# A nanobody against a cellobiose-specific PTS IIB component

An asparagine at the end of a helix stands out in this site, offering both its side chain and its backbone for hydrogen bonds. It belongs to our target, the cellobiose-specific IIB component of a Marinilactibacillus phosphotransferase system (PTS). The binder is a 114-residue nanobody. All structures and outcomes here are inferred from computed predictions, and none is measured.

Target: MSRKHILLICATGMSTNMLVSKMRKAAEKHKLEVNITAVSANDADARLISEEIDIILLGPQVRYMKSKFLKKVEEKQIEVHVIETKDYGMMNADKILLEVLNGTEKNTDE

Starting nanobody: QVQLQESGGGLVQAGGSLRLSCAASGSKSRILYMGWYRQAPGKQREFVAISLTRLTNYAGSVKGRFTISRDNAKNTVYLQMNSLEPEDTAVYYCNVYVSNSEYWGQGTQVTVSA

Folding the sequences together gives this model.
């Protein structure tokens, strides 16, 4: 059984912890078996080595790092997405979680 | 204003199979998940299965016997139910999530006789 692991990479702070907590509650509410964890950008490399990650979600404050992480995981089955500034600021946890688990529009979902 | 149309319920012997369908219409936005819940008489509604593009989950009591699948072009979700047992007797409800809202079907009865 493969449990998806979403790693949120953000600047540090209380908002990151709150968003992770809300996303975990959304996962429980929607009956989704998913691990959701967070790490600061400075510690992300170590986390990617020590854990199996399926999806990287970048907070908007670190969106400039997207190309770095895309290169770092280019030979792995890891997706990299940036959380929209509006969704992060409003802590739209249900939307963030469900959209990333469903992919972008017009991708190959079945 | 999403409308759900369920079908496929009925009476079946233990050990048998049924396939439920639920077609969603009226949505202007992408449906984010589709799923199934069930409610036996005198019991609380319980989770059965959920389908997203990158994730499928089942209640432990139905793993290995039930399979959820989805046709996104038709906005239709299916529940293939195999090796049915009398304990699976319930009203089965389709459930979809669109634009921060949950929508529910009216339910279809599944009865499994011993």
């Amino acid at each position: 059984m493969s449990r998806k692991h979403i790693l949120l990479i953000c600047a540090t702070g209380m908002s990151t912890n709150m968003l992770v907590s809300k996303m975990r509650k959304a996962a429980e509410k929607h009956k989704l078996e998913v691990n959701i964890t967070a790490v600061s950008a400075n510690d992300a490399d170590a986390r990617l080595i020590s854990e199996e990650i399926d999806i990287i979600l970048l907070g908007p404050q670190v969106r400039y790092m997207k190309s770095k992480f895309l290169k770092k995981v280019e030979e792995k089955q890891i997706e990299v997405h940036v959380i929209e500034t509006k969704d992060y600021g409003m802590m739209n946890a249900d939307k963030i979680l469900l959209e990333v688990l469903n992919g972008t529009e017009k991708n190959t979902d079945e | 204003q999403v409308q759900l149309q369920e079908s496929g319920g009925g009476l079946v012997q233990a050990g048998g199979s049924l396939r439920l369908s639920c077609a969603a219409s009226g949505s202007k936005s992408r449906i984010l998940y589709m799923g199934w819940y069930r409610q036996a008489p005198g019991k609380q509604r319980e989770f059965v299965a959920i389908s997203l593009t990158r994730l499928t989950n089942y209640a432990g009591s139905v793993k290995g016997r039930f399979t959820i699948s989805r046709d996104n072009a038709k906005n239709t979700v299916y529940l293939q139910m195999n090796s049915l047992e009398p304990e699976d007797t319930a009203v089965y409800y389709c459930n979809v999530y669109v634009s921060n809202s949950e929508y529910w079907g009216q339910g279809t009865q599944v009865t499994v006789s011993a």

Numbering runs sequentially along each chain, not by an antibody scheme. That asparagine is target Asn102, preceded on its helix by Leu98 and Leu101, while target His30 lies on another helix that leads into the Lys31–Glu33 loop. Substitutions are always in the nanobody, and each mutant is compared with the template, the best design so far.

## The helix end and the aromatic contacts

Scoring Arg30Gln+Thr53Asn+Arg54Leu suggests better predicted binding, and it becomes the template. In CDR2, Leu54 gives up arginine's salt bridge to target Glu79 but keeps the backbone hydrogen bond to target Leu101, packing against Leu101, Asn102 and Gly103. Asn53 hydrogen-bonds to target Asn102 much as threonine did, while Gln30 in CDR1 loses arginine's bonds to the target backbone. Snug packing may matter more here than exposed polar contacts, though the three effects cannot be separated.

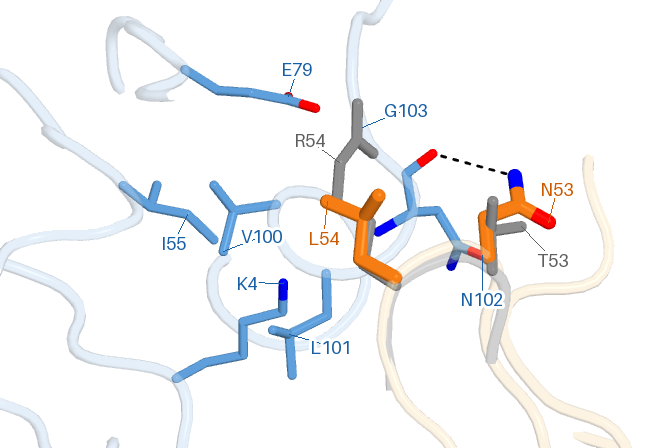
Arg54Leu and Thr53Asn near target Glu79, Leu101 and Asn102, with old side chains gray, new ones orange and target residues blue. The close-ups each come from a single predicted structure, whose polar contacts are dashed; the description keeps to bonds found in a majority of the models.

The verdict on Leu32Tyr+Tyr97Gly is sharply reduced predicted binding. Tyr32 gains a hydrogen bond to target Glu99 but loses the backbone bond to target Asn102. Glycine removes the CDR3 ring that lay against target His30 and Leu98, and binder Tyr33 loses its bond to His30. I suspect the missing ring costs most.

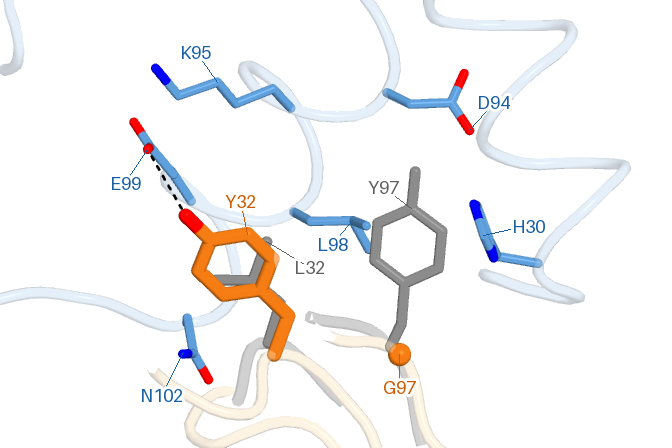
Leu32Tyr and Tyr97Gly beside target His30, Leu98 and Glu99.

## CDR2 and its neighbors across the site

The way I see it, Leu52Met+Asn57Tyr is a large predicted loss for binding. Leu52 rested on target Leu98 and Leu101, and Asn57 bonded to the backbone of target Lys31. The mutant cannot be placed reliably, so I can only guess that flexible methionine or bulky tyrosine fits poorly.

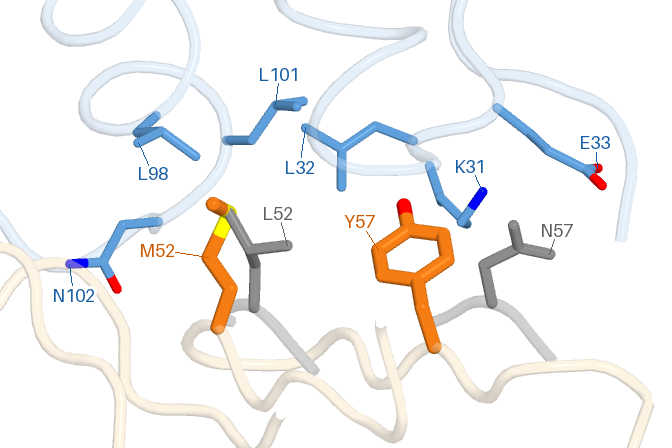
Leu52Met and Asn57Tyr with target Lys31, Leu98 and Leu101.

The Leu54Phe+Leu55Trp+Tyr97Pro mutation severely compromises predicted affinity, leaving no dependable complex. Large rings replace the leucines against target Leu101, and proline removes the aromatic contact with target His30 while constraining the backbone.

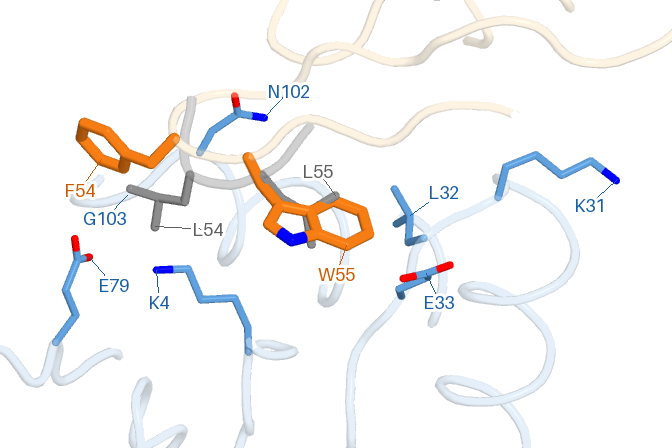
Leu54Phe and Leu55Trp, laid onto the template's pose, near target Lys4, Glu79 and Asn102.

Scoring Tyr33Arg+Leu54Arg+Glu102Asp suggests poorer predicted binding. Arg33 keeps the hydrogen bond to target His30 but loses tyrosine's packing on target Leu98. Arg54 regains target Glu79 while losing its hold on target Leu101, and Asp102 in CDR3 pairs with target Lys29. The new salt bridges apparently do not repay the lost contacts.

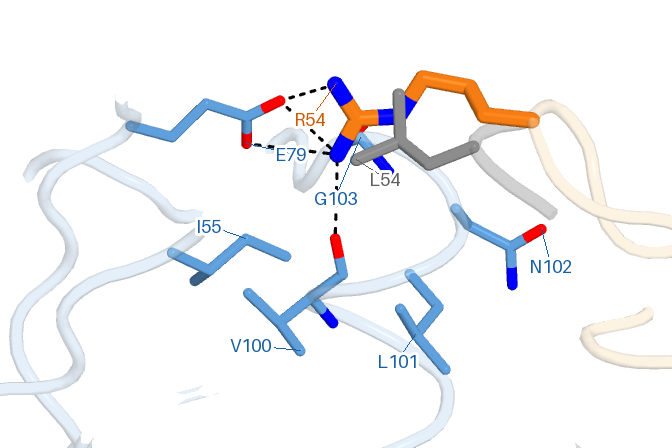
Leu54Arg among target Glu79, Val100 and Leu101.

The verdict on Ile50Pro+Tyr97Asp is greatly reduced binding in the prediction, with no trustworthy pose. Ile50 packed against target Leu32, and proline may distort its strand. Aspartate puts a charge where a ring covered target Leu98.

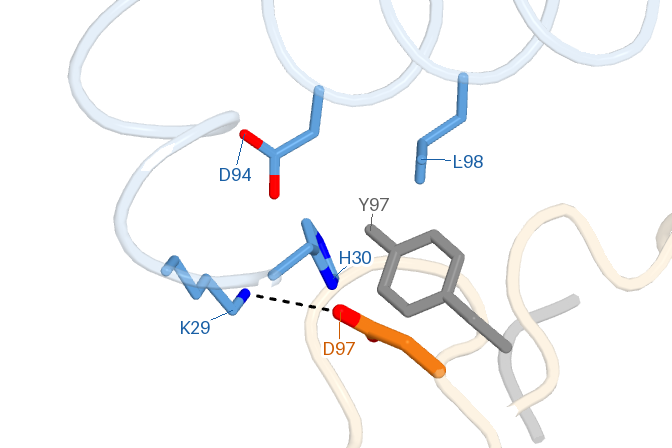
Tyr97Asp near target His30, Asp94 and Leu98.

To my eye, Ile31Val+Asn53Ile+Leu55Val+Tyr97Trp is a heavy predicted loss. Its docking is uncertain, so only the old contacts guide us. Ile31 had no lasting ones, but Ile53 lacks the amide that suited target Asn102, valine shortens the reach toward target Leu101, and tryptophan needs more room than tyrosine.

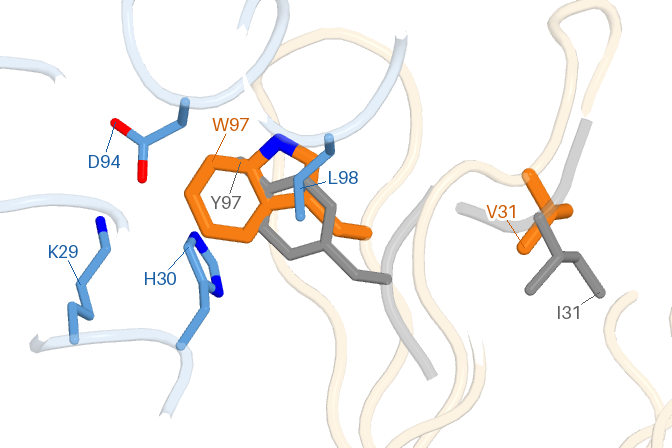
Tyr97Trp and Ile31Val, with target Lys29, His30 and Leu98.

The Leu32Ile+Leu52Phe+Leu54Ile+Leu55Ile mutation badly compromises expected affinity, and no convincing complex emerges. All four leucines lay along the target helix bearing Leu98 and Leu101. Their replacements are still hydrophobic, so shape probably matters somewhere in this group.

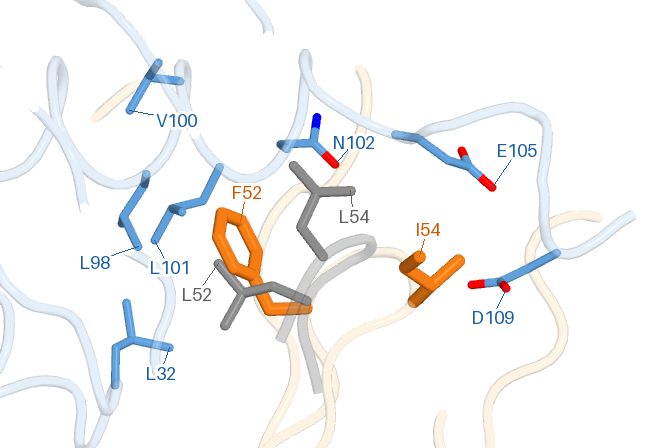
Leu52Phe and Leu54Ile beside target Leu98, Leu101 and Asn102.

Scoring Ile50Tyr+Asn57Lys suggests far poorer predicted binding, without a settled pose. Tyrosine may crowd target Leu32, where isoleucine packed, and lysine cannot copy asparagine's short reach to the backbone of target Lys31.

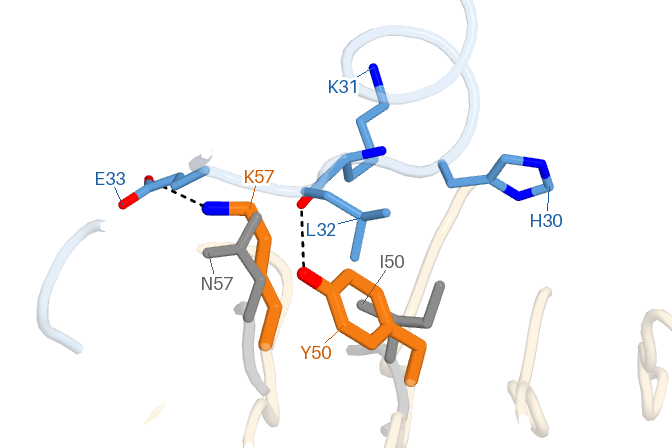
Asn57Lys and Ile50Tyr against target residues His30 to Glu33.

The computed verdict on Gln30Ser+Asn53Ile+Tyr97Trp is much weaker binding, again with an unreliable placement. Gln30 only grazed target Asn102, so suspicion falls on Ile53 and Trp97, which also appeared together in an earlier losing mutant.

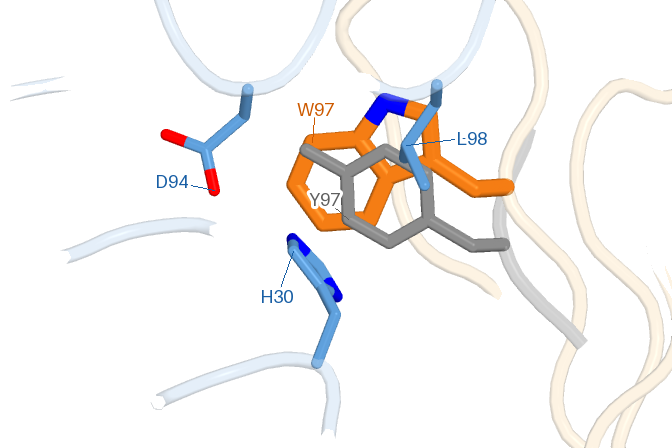
Tyr97Trp by target His30, Asp94 and Leu98.

I read Leu52Asn+Leu55Thr+Asn57His+Glu102Tyr as a major predicted loss, and the nanobody finds no clear seat. Polar side chains replace the leucines covering target Leu101, plausibly weakening that hydrophobic patch. Histidine also displaces the amide at the target loop, whereas binder Glu102 had little contact to lose.

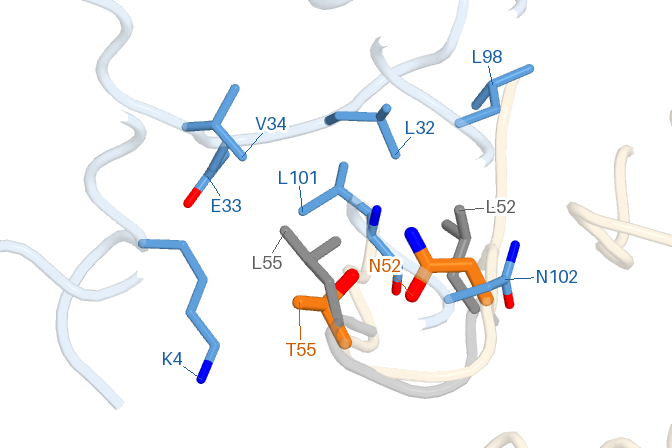
Leu55Thr and Leu52Asn, laid onto the template's pose, near target Leu32, Leu98 and Leu101.

The Leu32Ile+Leu52Trp+Leu55Phe mutation cuts predicted affinity steeply and yields no credible pose. The rings may overfill the space around target Leu101. Larger, polar and similarly sized replacements for Leu52 have now all fared badly, though always alongside other changes.

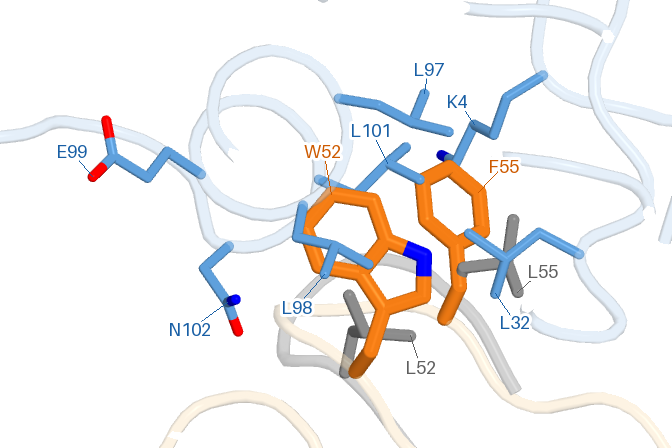
Leu52Trp and Leu55Phe, laid onto the template's pose, by target Leu98, Leu101 and Asn102.

## Around target Glu79 and Leu101

Scoring Gln30Arg+Asn53Thr+Leu54Arg+Ser99Ala suggests poorer predicted binding. This is the starting sequence plus Ala99, which, like the serine, makes no persistent contact. Arg30 again bonds to the backbone of target Asn102 and Gly103, and Arg54 pairs with target Glu79. The result echoes the first comparison.

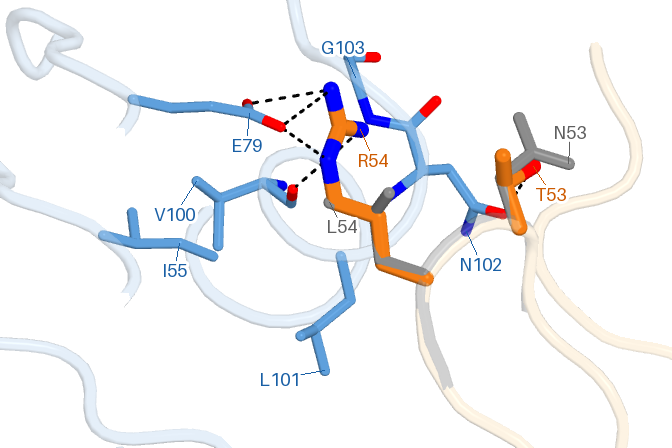
Leu54Arg and Asn53Thr near target Glu79, Leu101 and Asn102.

The verdict on Leu54Arg+Tyr97Trp+Ser99Ala is strongly reduced predicted binding. Arg54 reaches target Glu79, Trp97 spreads from target His30 and Leu98 onto Lys29 and Asp94, and Ala99 touches target Lys95. Yet binder Tyr33 loses its hydrogen bond to His30, as it did with Gly97. Tyrosine at 97 may keep that histidine positioned, and broader contact is evidently not enough.

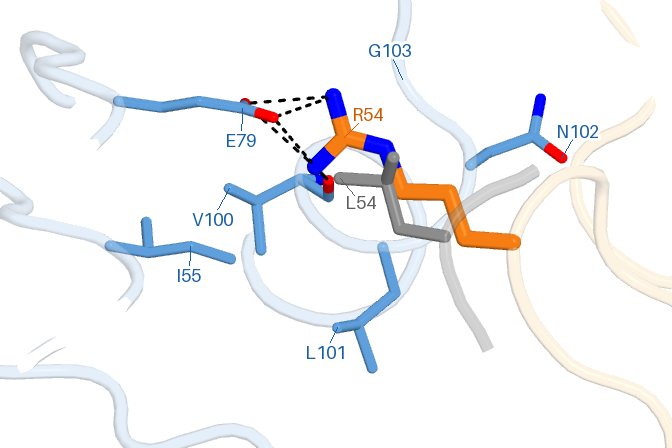
Leu54Arg with target Glu79, Val100 and Gly103.

The way I see it, Tyr33Pro+Leu54Gln+Leu55Phe+Tyr97Leu is a large predicted loss, with the binding mode unresolved. It removes both tyrosines from target His30 and Leu98 and changes both leucines at the helix end, so no single cause stands out.

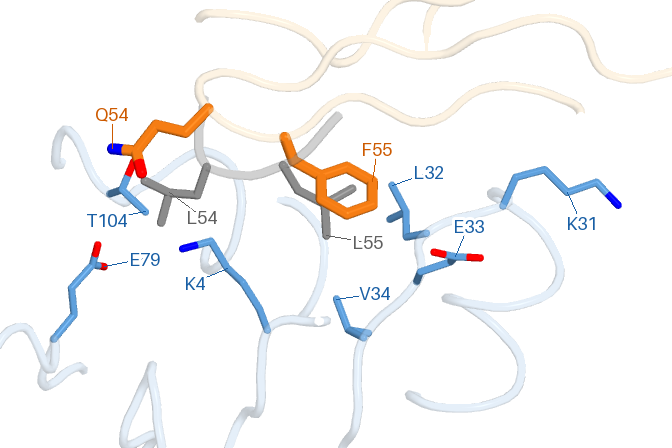
Leu54Gln and Leu55Phe near target Lys4, Leu32 and Glu79.

## The His30 loop and the rim

The Tyr33Arg+Ile50Asn mutation boosts predicted affinity and becomes the template. Arg33 keeps the hydrogen bond to the target's His30, while Asn50 trades packing on target Leu32 for a bond to the His30 backbone. Binder Asn57 shifts its backbone partner from target Lys31 to Glu33, and framework Lys63 forms a salt bridge with that glutamate. Arg33 appeared earlier in a losing mutant, so I infer that the gain comes from Asn50 or the pairing, through a better fit to the loop.

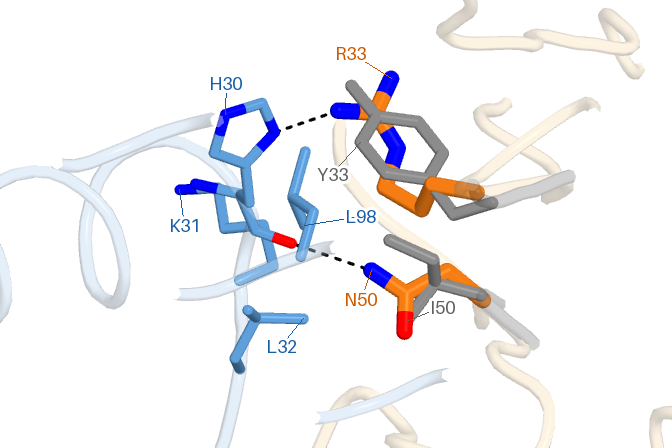
Ile50Asn and Tyr33Arg beside target His30, Lys31 and Leu32.

Scoring Gln30Arg+Leu32Ile suggests poorer predicted binding. Arg30 now forms a salt bridge with target Glu105, and Ile32 retains leucine's packing on target Leu98 and backbone bond to target Asn102. The contacts do not explain the drop.

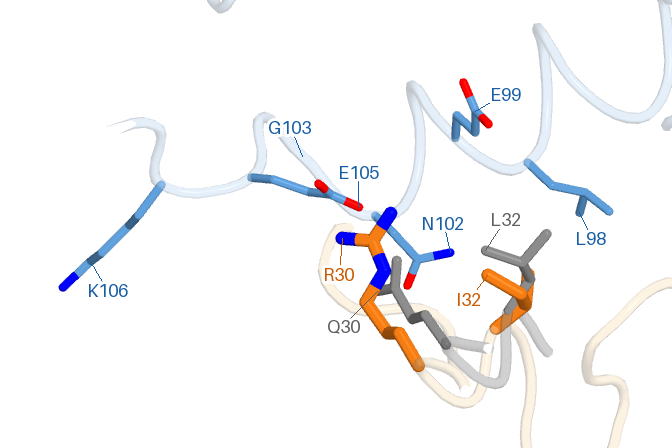
Gln30Arg and Leu32Ile near target Leu98, Asn102 and Glu105.

The verdict on Leu55Ile+Tyr58Phe+Ser101Arg+Glu102Asp is improved predicted binding, and all four substitutions are kept. Ile55 still packs against target Lys4 and Leu101 but leaves target Leu32. Phe58 only brushes target Glu33, as tyrosine did, and CDR3 positions 101 and 102 remain without stable contacts. Nothing here accounts for the gain, although Ile55 is clearly tolerated in this setting.

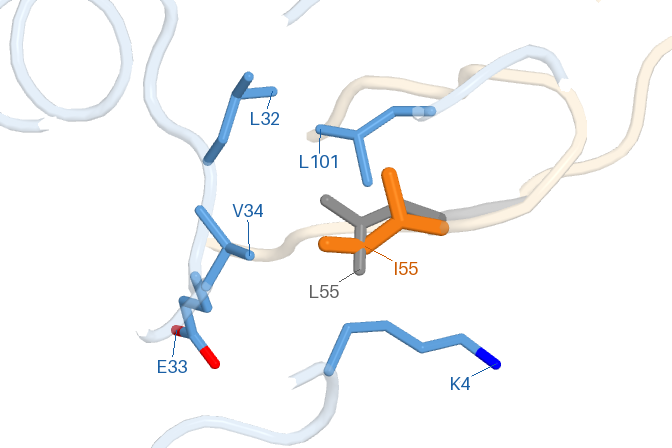
Leu55Ile with target Lys4, Leu32 and Leu101.

## The whole interface

That last mutant is the best overall, with a confidently modelled interface and far better predicted binding than the start. It carries Arg30Gln+Tyr33Arg+Ile50Asn+Thr53Asn+Arg54Leu+Leu55Ile+Tyr58Phe+Ser101Arg+Glu102Asp.

Final nanobody: QVQLQESGGGLVQAGGSLRLSCAASGSKSQILRMGWYRQAPGKQREFVANSLNLITNFAGSVKGRFTISRDNAKNTVYLQMNSLEPEDTAVYYCNVYVSNRDYWGQGTQVTVSA

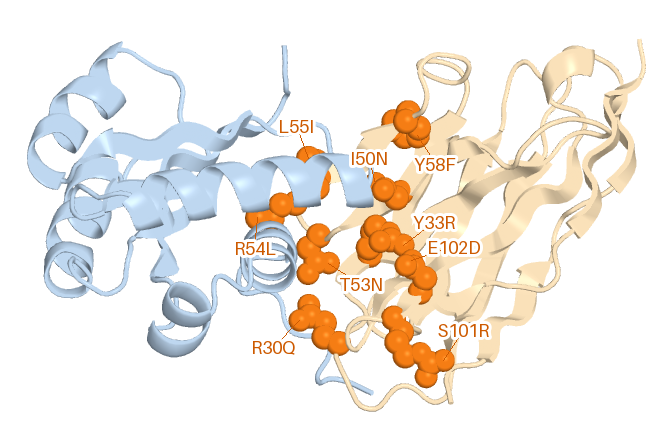
The final complex, target pale blue and nanobody pale orange, with side chains that differ from the start as orange spheres.

Since no substitution is tested alone, these preferences are provisional. Along the target's Leu98–Asn102 helix, the predictions favor compact aliphatic side chains: leucine at binder positions 32, 52 and 54, and isoleucine or leucine at 55. Binder Asn53 supplies hydrogen bonds to target Asn102, and the backbone at 54 bonds to target Leu101.

At target His30 and its loop, they favor binder Tyr97 for packing, Arg33 with Asn50 for hydrogen bonding, and Asn57 against the loop backbone. Framework Phe47 and Lys63 meet target Lys31 and Glu33, respectively.

They disfavor replacing binder Leu52, Asn57 or Tyr97, putting aromatic rings at 50 or 52, or at 54 and 55, and introducing proline into the interface. Nor do they reward arginine at 30 or 54, even when it gains a salt bridge to target Glu105 or Glu79.